Researcher: The target is a PaaI family thioesterase from Candidatus Lokiarchaeota: MSQKFFQDLWPEELSYCFGCGRNNKDGLQIKSYWEGDESLCIWTPKEYLKAGKDILCGGIVATIIDCHCLNTAIAVAYKRETRELGTEPFIPYATGSLRMELKKPIPIQKPIILKAKVDQIQDKKIIVSCLLFSDNILCAKGEIIALRVSKDFWKQ

The starting binder is a nanobody, numbered sequentially along its chain: QVQLVESGGGLVQAGGSLRLSCAASGSISRFLIMGWYRQAPGKQREVVATSIGGFYTYYADSVKGRFTISRDNDKNTVDLQMNNLKPEDTADYYCRATRDGGEEILIDYWGQGTQVTVSS

Computed backbone of the complex, before any changes:
Amino acid sequence: MSQKFFQDLWPEELSYCFGCGRNNKDGLQIKSYWEGDESLCIWTPKEYLKAGKDILCGGIVATIIDCHCLNTAIAVAYKRETRELGTEPFIPYATGSLRMELKKPIPIQKPIILKAKVDQIQDKKIIVSCLLFSDNILCAKGEIIALRVSKDFWKQ
Amino acid sequence: QVQLVESGGGLVQAGGSLRLSCAASGSISRFLIMGWYRQAPGKQREVVATSIGGFYTYYADSVKGRFTISRDNDKNTVDLQMNNLKPEDTADYYCRATRDGGEEILIDYWGQGTQVTVSS
């Protein structure tokens, strides 16, 4: 197809994030893509990520919100420079702030949908909001402040 | 306003195939999710297969490799090709479509169902 997942377009050597790195075999390997004016991530939590009986661990929720929103911020940064995502030079952002509200329990082993949009762009900051749905019920909300960082930040 | 109409159910022998079709009527721009659910007698309704967004398909473990979901966004249809059917696939099959209702809302539509009976 003509559109690839955001995470598939990161430099190979920078693709080891626990949440979304395509080369991290032990990671969650979430994938994000554009759907109209918002970004989507659809992902099914496996059994071992539970916190209680059959409820997804809240720390994992934070991880996927963080990664989906950061990838959305980077994708928007490319759009604003009128560049195709994945072209050199890489536009590096890092998460400066994560806020999350857990509204309802999220069942394990059922697909969830993350929808994110950029709310604001302020110089070196991109503010991204995210909604998480399970079985079409709003279960969590998040906000990421993504910060533009030096080109060598992720190469350490 | 939005109405989902299923077709293609019926009686089939084990090992056989059926193709379910679901068409959405009404003035709606696009569905985020279209998919198929089923409910066997005495059991809870369960997901069979869904098409989410532009690229994501989900299959229940019990149907992987045997069922294939396909979607036509121009016609607002979703089909389920069911191969190598087993008696345990016997159920009422329901079409579900979900649209973005804006803000924090996803809006669901359900069809009335079509019966699939797989005889041994």

Where does it sit?

Modeller: Every structure and effect here is computed, not measured. The nanobody lies mainly across the target's strands. Its CDR1 and CDR2 loops cover target Leu40, Ile42 and Ile113 and reach Phe5 and Tyr33. CDR3 rests on target Leu131, Phe133 and Leu138, among polar neighbours including Lys115, Asn136 and Lys141.

Researcher: Each step modifies the best design so far, the reference. Is I33S+Y56R tolerated without loss of affinity?

Modeller: No, predicted affinity falls sharply. In the reference, binder Ile33 leans on target Ile113, while binder Tyr56 covers target Ile42 and hydrogen-bonds to Thr44. The variant cannot be placed reliably, but polar side chains plausibly suit these greasy isoleucines poorly.

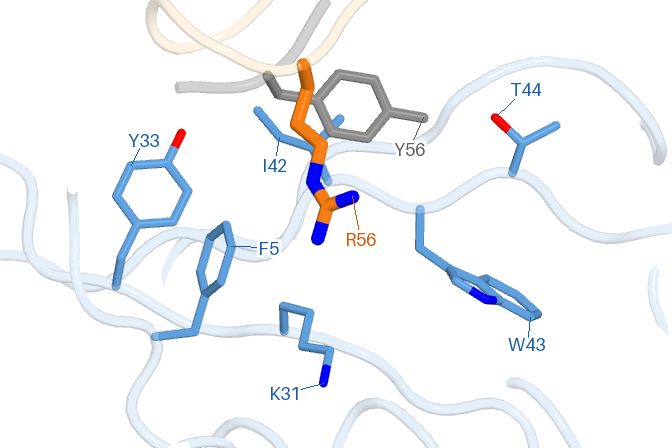
Y56R near target Ile42 and Thr44, with the old side chain gray, the new one orange and target residues blue. Each close-up shows one of several predicted models, with close polar atoms joined by dashes; only those that persist from model to model count as bonds in the text.

Researcher: If D108K were the only difference from the reference, would binding remain the same?

Modeller: No, it is predicted to decrease greatly. Asp108 in CDR3 hydrogen-bonds to target Asn136. The lysine variant's position is uncertain, but a long, positive donor is probably a poor substitute for a short, negative acceptor.

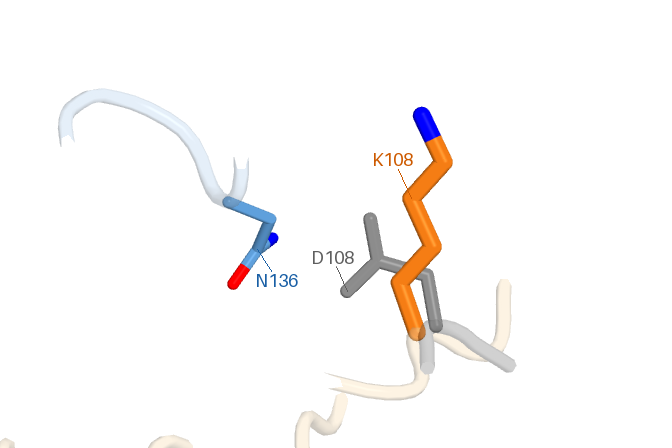
D108K beside target Asn136.

Researcher: Does I33K+Y56G sacrifice binding strength?

Modeller: Yes, much of the predicted strength goes, and no dependable arrangement emerges. Lysine brings charge to the position facing target Ile113, and glycine removes the ring over target Ile42. Either could be responsible.

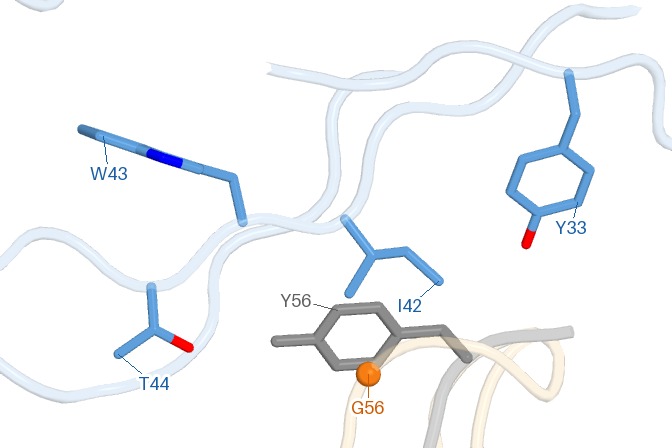
Y56G near target Ile42 and Thr44.

Researcher: Is the interaction likely to be reinforced by D100A?

Modeller: No, it is likely to be badly undermined. Asp100 in CDR3 forms a salt bridge with target Lys115, though it also sits near the like charge of target Glu38. The variant's placement is unresolved; presumably alanine gives up the bridge and offers too little surface in exchange.

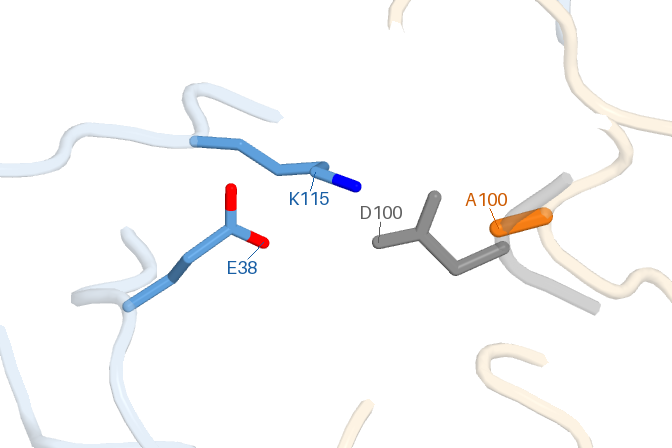
D100A with target Glu38 and Lys115.

Researcher: Does L32V+D108I compromise binding relative to the reference?

Modeller: Yes, severely in the prediction. Valine shortens CDR1's Leu32, which touches target Leu40, and isoleucine cannot make binder Asp108's side-chain hydrogen bond to target Asn136. Without a trustworthy structure, their effects cannot be separated.

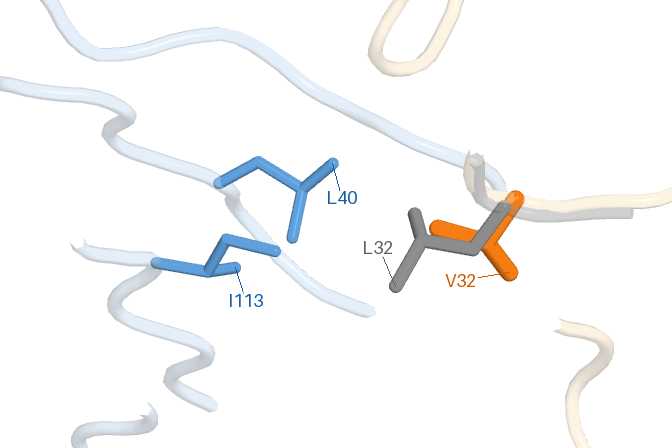
L32V near target Leu40 and Ile113, with the variant laid onto the earlier design's pose.

Researcher: Summarise the binding consequence of F55Y+Y56V.

Modeller: Reduced binding is predicted. Phe55 in CDR2 nestles against target Gln3, Phe5 and Tyr33, and tyrosine adds a hydroxyl to accommodate. Valine loses binder Tyr56's ring and its bond to target Thr44. Both are possible costs, though the variant's geometry is uncertain.

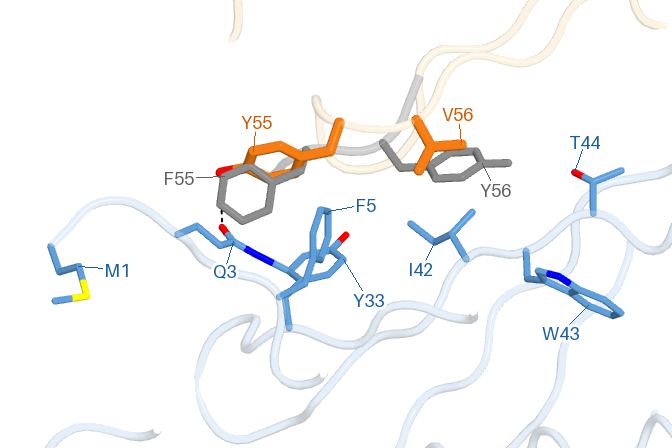
F55Y+Y56V with target Gln3, Phe5, Tyr33, Ile42 and Thr44.

Researcher: Is G54R+F55N tolerated without loss of affinity?

Modeller: Yes, and predicted affinity even improves greatly. Binder Gly54 offered only a backbone hydrogen bond to target Glu35. Arg54 instead lies against target Gln3, Phe5 and Tyr33, the former partners of binder Phe55. It also hydrogen-bonds to the Gln3 backbone and, through its own backbone, to Tyr33. The smaller binder Asn55 still touches target Phe5.

Arginine's long chain and flat, hydrogen-bonding tip suit aromatic surroundings, and asparagine may make room, but neither replacement is tested alone. The gain comes although binder Leu32 leaves target Leu40, Tyr58 leaves target Pro111, and Tyr56 loses its bond to target Thr44. This pair becomes the reference.

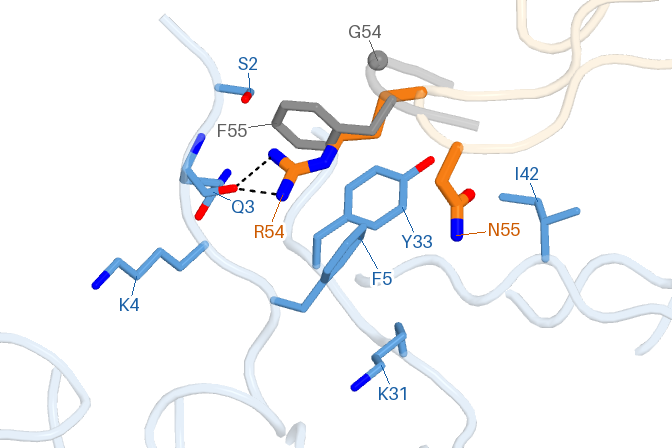
G54R+F55N with target Gln3, Phe5 and Tyr33.

Researcher: If I52V+R54K were the only difference from that reference, would binding remain the same?

Modeller: No, a steep decrease is predicted, with no settled binding mode. Valine trims CDR2's Ile52, which touches target Ile42, Pro111 and Ile113. Lysine keeps binder Arg54's charge but lacks its flat tip, so charge alone may not suffice beside target Phe5 and Tyr33.

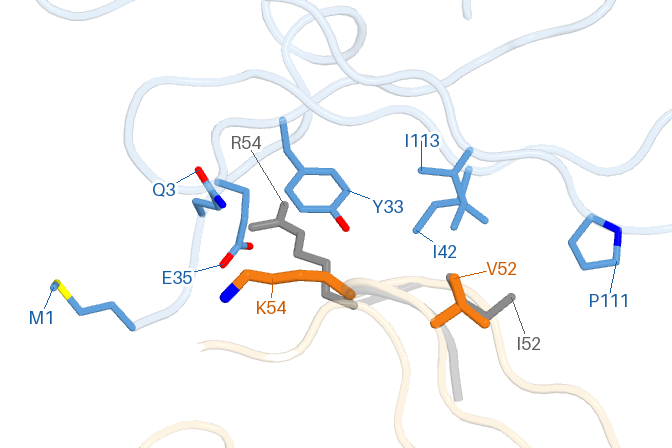
R54K+I52V with target Gln3, Tyr33, Ile42, Pro111 and Ile113.

Researcher: Does E104L+D108E sacrifice binding strength?

Modeller: Yes, heavily by prediction. Glu104 in CDR3 lies along target Leu131 and Leu138 and forms a salt bridge with Lys141, which leucine cannot do. Glutamate lengthens binder Asp108, perhaps misaligning its bond to target Asn136. The variant is too poorly placed to confirm either idea.

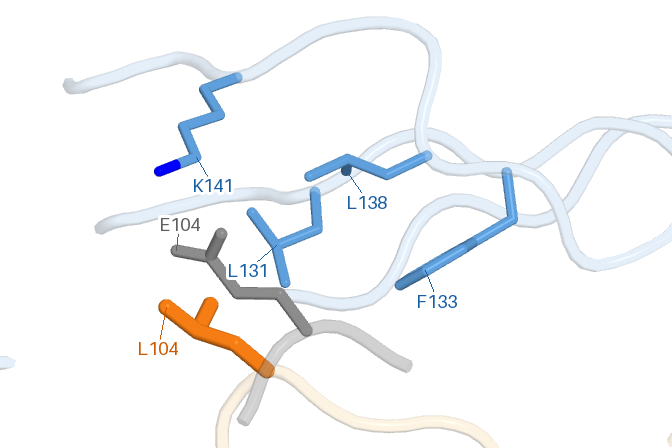
E104L with target Leu131, Phe133, Leu138 and Lys141.

Researcher: Is the interaction likely to be reinforced by T98V+L106I?

Modeller: No, it is likely to be strongly undermined. Valine removes the hydroxyl of binder Thr98, a hydrogen-bond partner of target Asn136. Isoleucine moves the branch of binder Leu106, which fits against target Phe133 and Asn136. No reliable complex emerges, but matching size is apparently not enough.

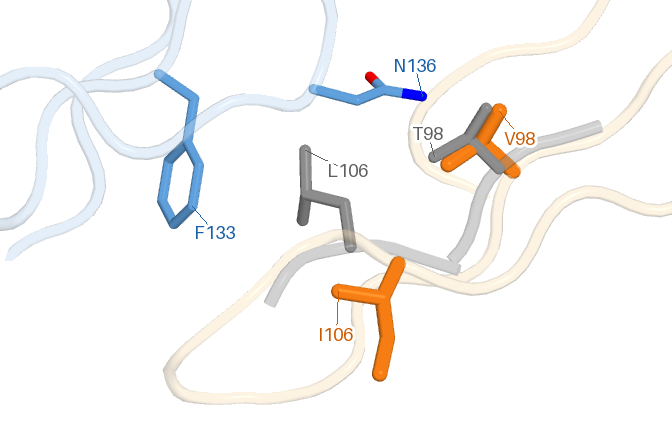
L106I+T98V with target Phe133 and Asn136.

Researcher: Does Y56D+L106Y compromise binding relative to the reference?

Modeller: Yes, the computed loss is large and the binding mode unclear. Aspartate puts charge where binder Tyr56 covers target Ile42 and Pro111, while tyrosine adds bulk facing target Phe133. Either might fit poorly.

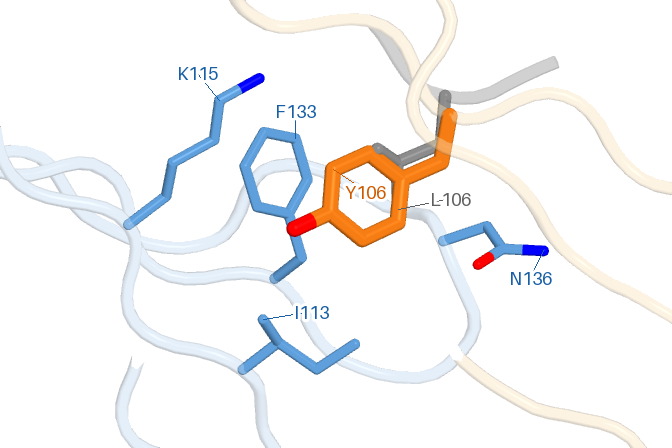
L106Y with target Ile113, Lys115, Phe133 and Asn136.

Researcher: Summarise the binding consequence of I33L+R54E.

Modeller: The prediction is reduced binding. Unlike Ile33, binder Leu33 misses target Ile113 and only grazes Asn136. Binder Glu54 still touches target Tyr33 but loses Arg54's hydrogen bonds and its contacts with target Gln3 and Phe5. Binder Tyr56 and Tyr58 gain hydrogen bonds, to target Thr44 and the Gln109 backbone respectively, apparently without compensating.

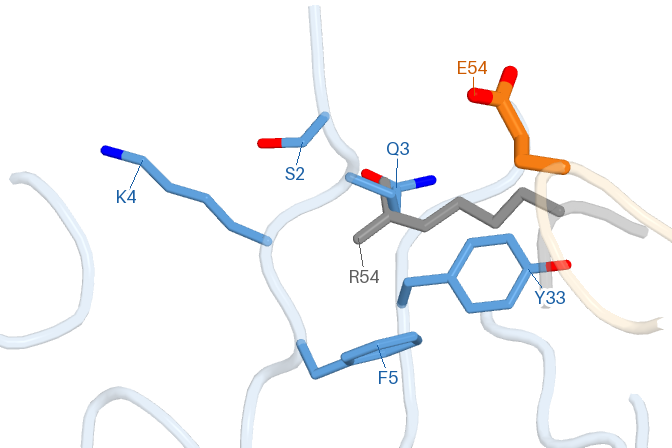
R54E with target Gln3, Phe5 and Tyr33.

Researcher: Is L106Y alone tolerated without loss of affinity?

Modeller: No, modelled affinity drops sharply. Binder Tyr106 keeps leucine's partners, target Phe133 and Asn136, and adds Lys115. Elsewhere, binder Asn55 leaves target Phe5, Glu104 lies less closely against target Lys141, and Tyr56 shifts from target Pro111 towards Trp43 and Thr44. The larger ring may nudge the whole nanobody, though the contacts do not clearly explain so large a loss.

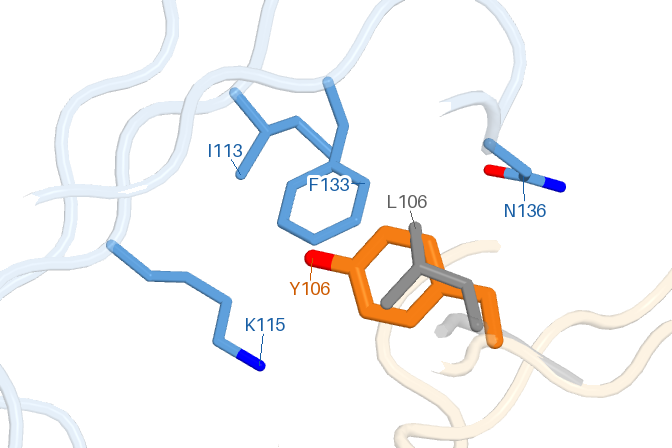
L106Y with target Ile113, Lys115, Phe133 and Asn136.

Researcher: If L106P were the only difference from the reference, would binding remain the same?

Modeller: No, it is expected to fall a long way. Proline lacks leucine's reach towards target Phe133 and constrains the CDR3 backbone, although the variant's placement is doubtful. The losses with both tyrosine and proline suggest that this position needs a particular shape.

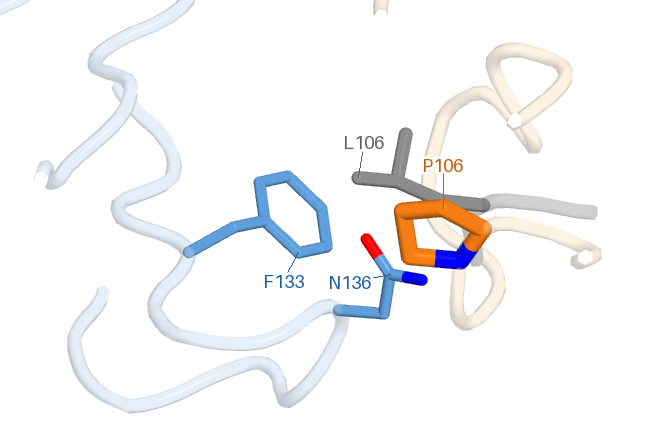
L106P with target Phe133 and Asn136.

Researcher: Does N55K+D100F sacrifice binding strength?

Modeller: Yes, predicted strength declines. Binder Lys55 gives up asparagine's contact with target Phe5 and hydrogen-bonds to Ser2. Binder Phe100 exchanges aspartate's salt bridge for nonpolar contact with target Leu40, Lys115 and Phe133, and binder Glu103 gains a backbone hydrogen bond to that lysine. This step alone cannot show which replacement costs.

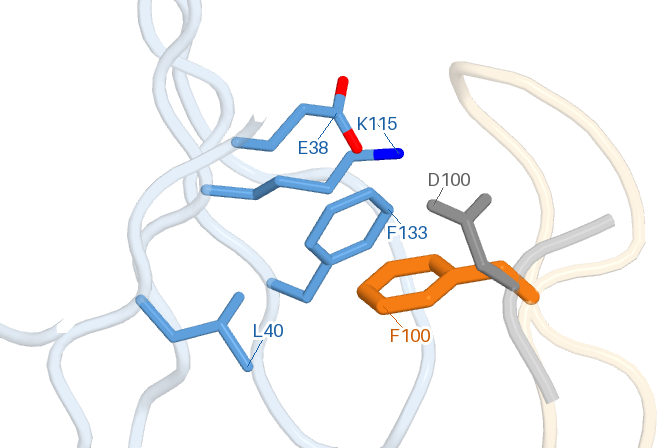
D100F with target Glu38, Leu40, Lys115 and Phe133.

Researcher: Is the interaction likely to be reinforced by D100F alone?

Modeller: Yes, it is predicted to be reinforced, and D100F joins the reference. The ring rests against target Lys115 and Phe133, the like-charge pairing with Glu38 disappears, and binder Glu103 again gains its backbone bond. These seem to outweigh losing the salt bridge, along with binder Arg54's bond to target Gln3 and Thr98's to target Asn136.

Alanine also removed the charge and fared badly, so filling the space probably matters. The comparison also points to N55K as the liability in the previous pair.

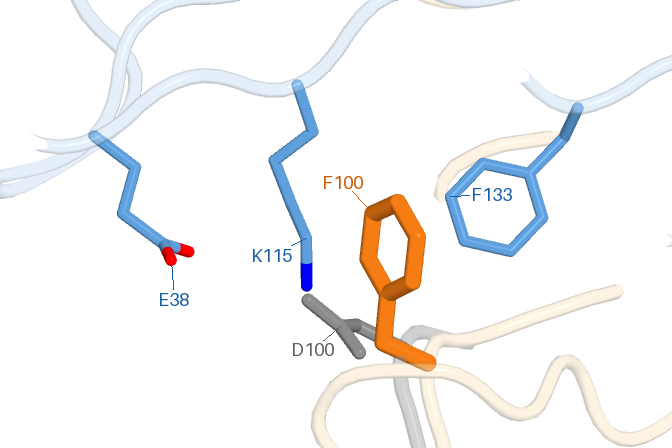
D100F with target Glu38, Lys115 and Phe133.

Researcher: Does R30Y+I52V compromise binding relative to that reference?

Modeller: Yes, computed binding is weaker. In CDR1, Tyr30 touches target Glu35 but cannot reproduce Arg30's salt bridge to it. Binder Val52 keeps target Ile42 and Ile113 but no longer reaches Pro111. Either loss could account for the decline.

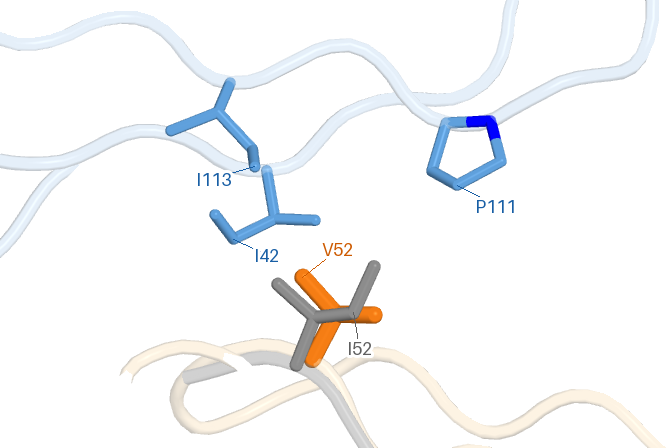
I52V with target Ile42, Pro111 and Ile113.

Researcher: Summarise the binding consequence of Y58H+E103W.

Modeller: Enhanced binding is predicted, and both replacements are kept. Binder position 58 makes no lasting target contact as either tyrosine or histidine. In CDR3, Trp103 gives up glutamate's salt bridge to target Lys117 but keeps the backbone bond to Lys115. Its broad ring spreads over target Glu38, Lys115, Ala116, Lys117, Ser129 and Leu131.

Binder Gly102 adds a backbone bond to target Lys115, and binder Arg54 regains its bond to target Gln3, while binder Asp108 loses its bond to target Asn136. The contacts suggest tryptophan drives the gain, but it is not tested separately.

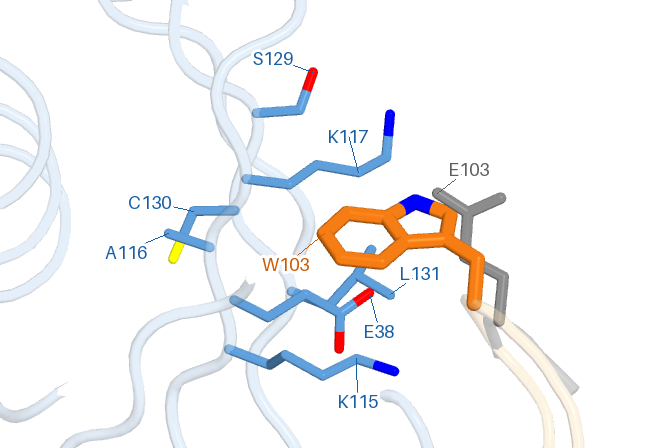
E103W with target Glu38, Lys115, Ala116, Lys117, Ser129 and Leu131.

Researcher: Which design is best overall?

Modeller: The one carrying G54R+F55N+Y58H+D100F+E103W, with a confidently modelled interface and far better predicted binding than the start: QVQLVESGGGLVQAGGSLRLSCAASGSISRFLIMGWYRQAPGKQREVVATSIGRNYTHYADSVKGRFTISRDNDKNTVDLQMNNLKPEDTADYYCRATRFGGWEILIDYWGQGTQVTVSS

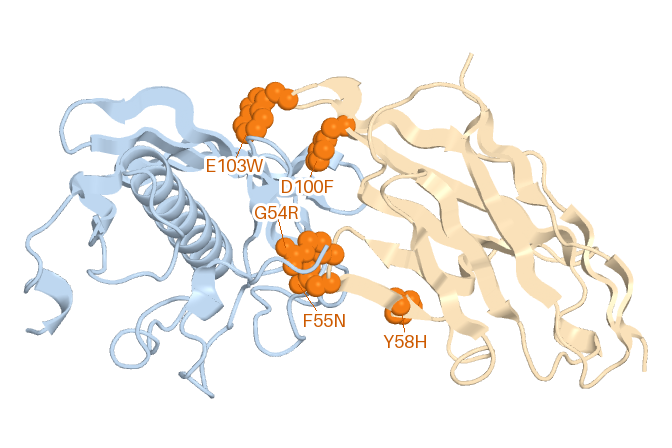
The final complex, with the target pale blue, the binder pale orange and side chains that differ from the start as orange spheres.

Researcher: What does this target want from a binder?

Modeller: The predictions favor broad side chains laid across its strands, held by well-placed polar contacts. In CDR3, that means aromatic Phe100 and Trp103 around target Lys115, whose long hydrocarbon stem can support rings, with binder backbone hydrogen bonds alongside. Binder Leu106 suits target Phe133, and binder Glu104 complements target Lys141.

In CDR1 and CDR2, they favor hydrophobic Leu32, Ile33, Ile52 and Tyr56 over the target's Ile42, Pro111 and Ile113 patch. Binder Arg54 with a compact Asn55 suits target Phe5 and Tyr33, and binder Arg30 pairs with target Glu35. Much of this rests on paired replacements, so individual contributions remain uncertain.

The predictions argue against tyrosine or proline at binder position 106, alanine at 100, and lysine at 55 or 108. More tentatively, they disfavor shrinking or charging the residues over the hydrophobic patch. They favor giving up a salt bridge only where the new side chain covers substantial target surface in return.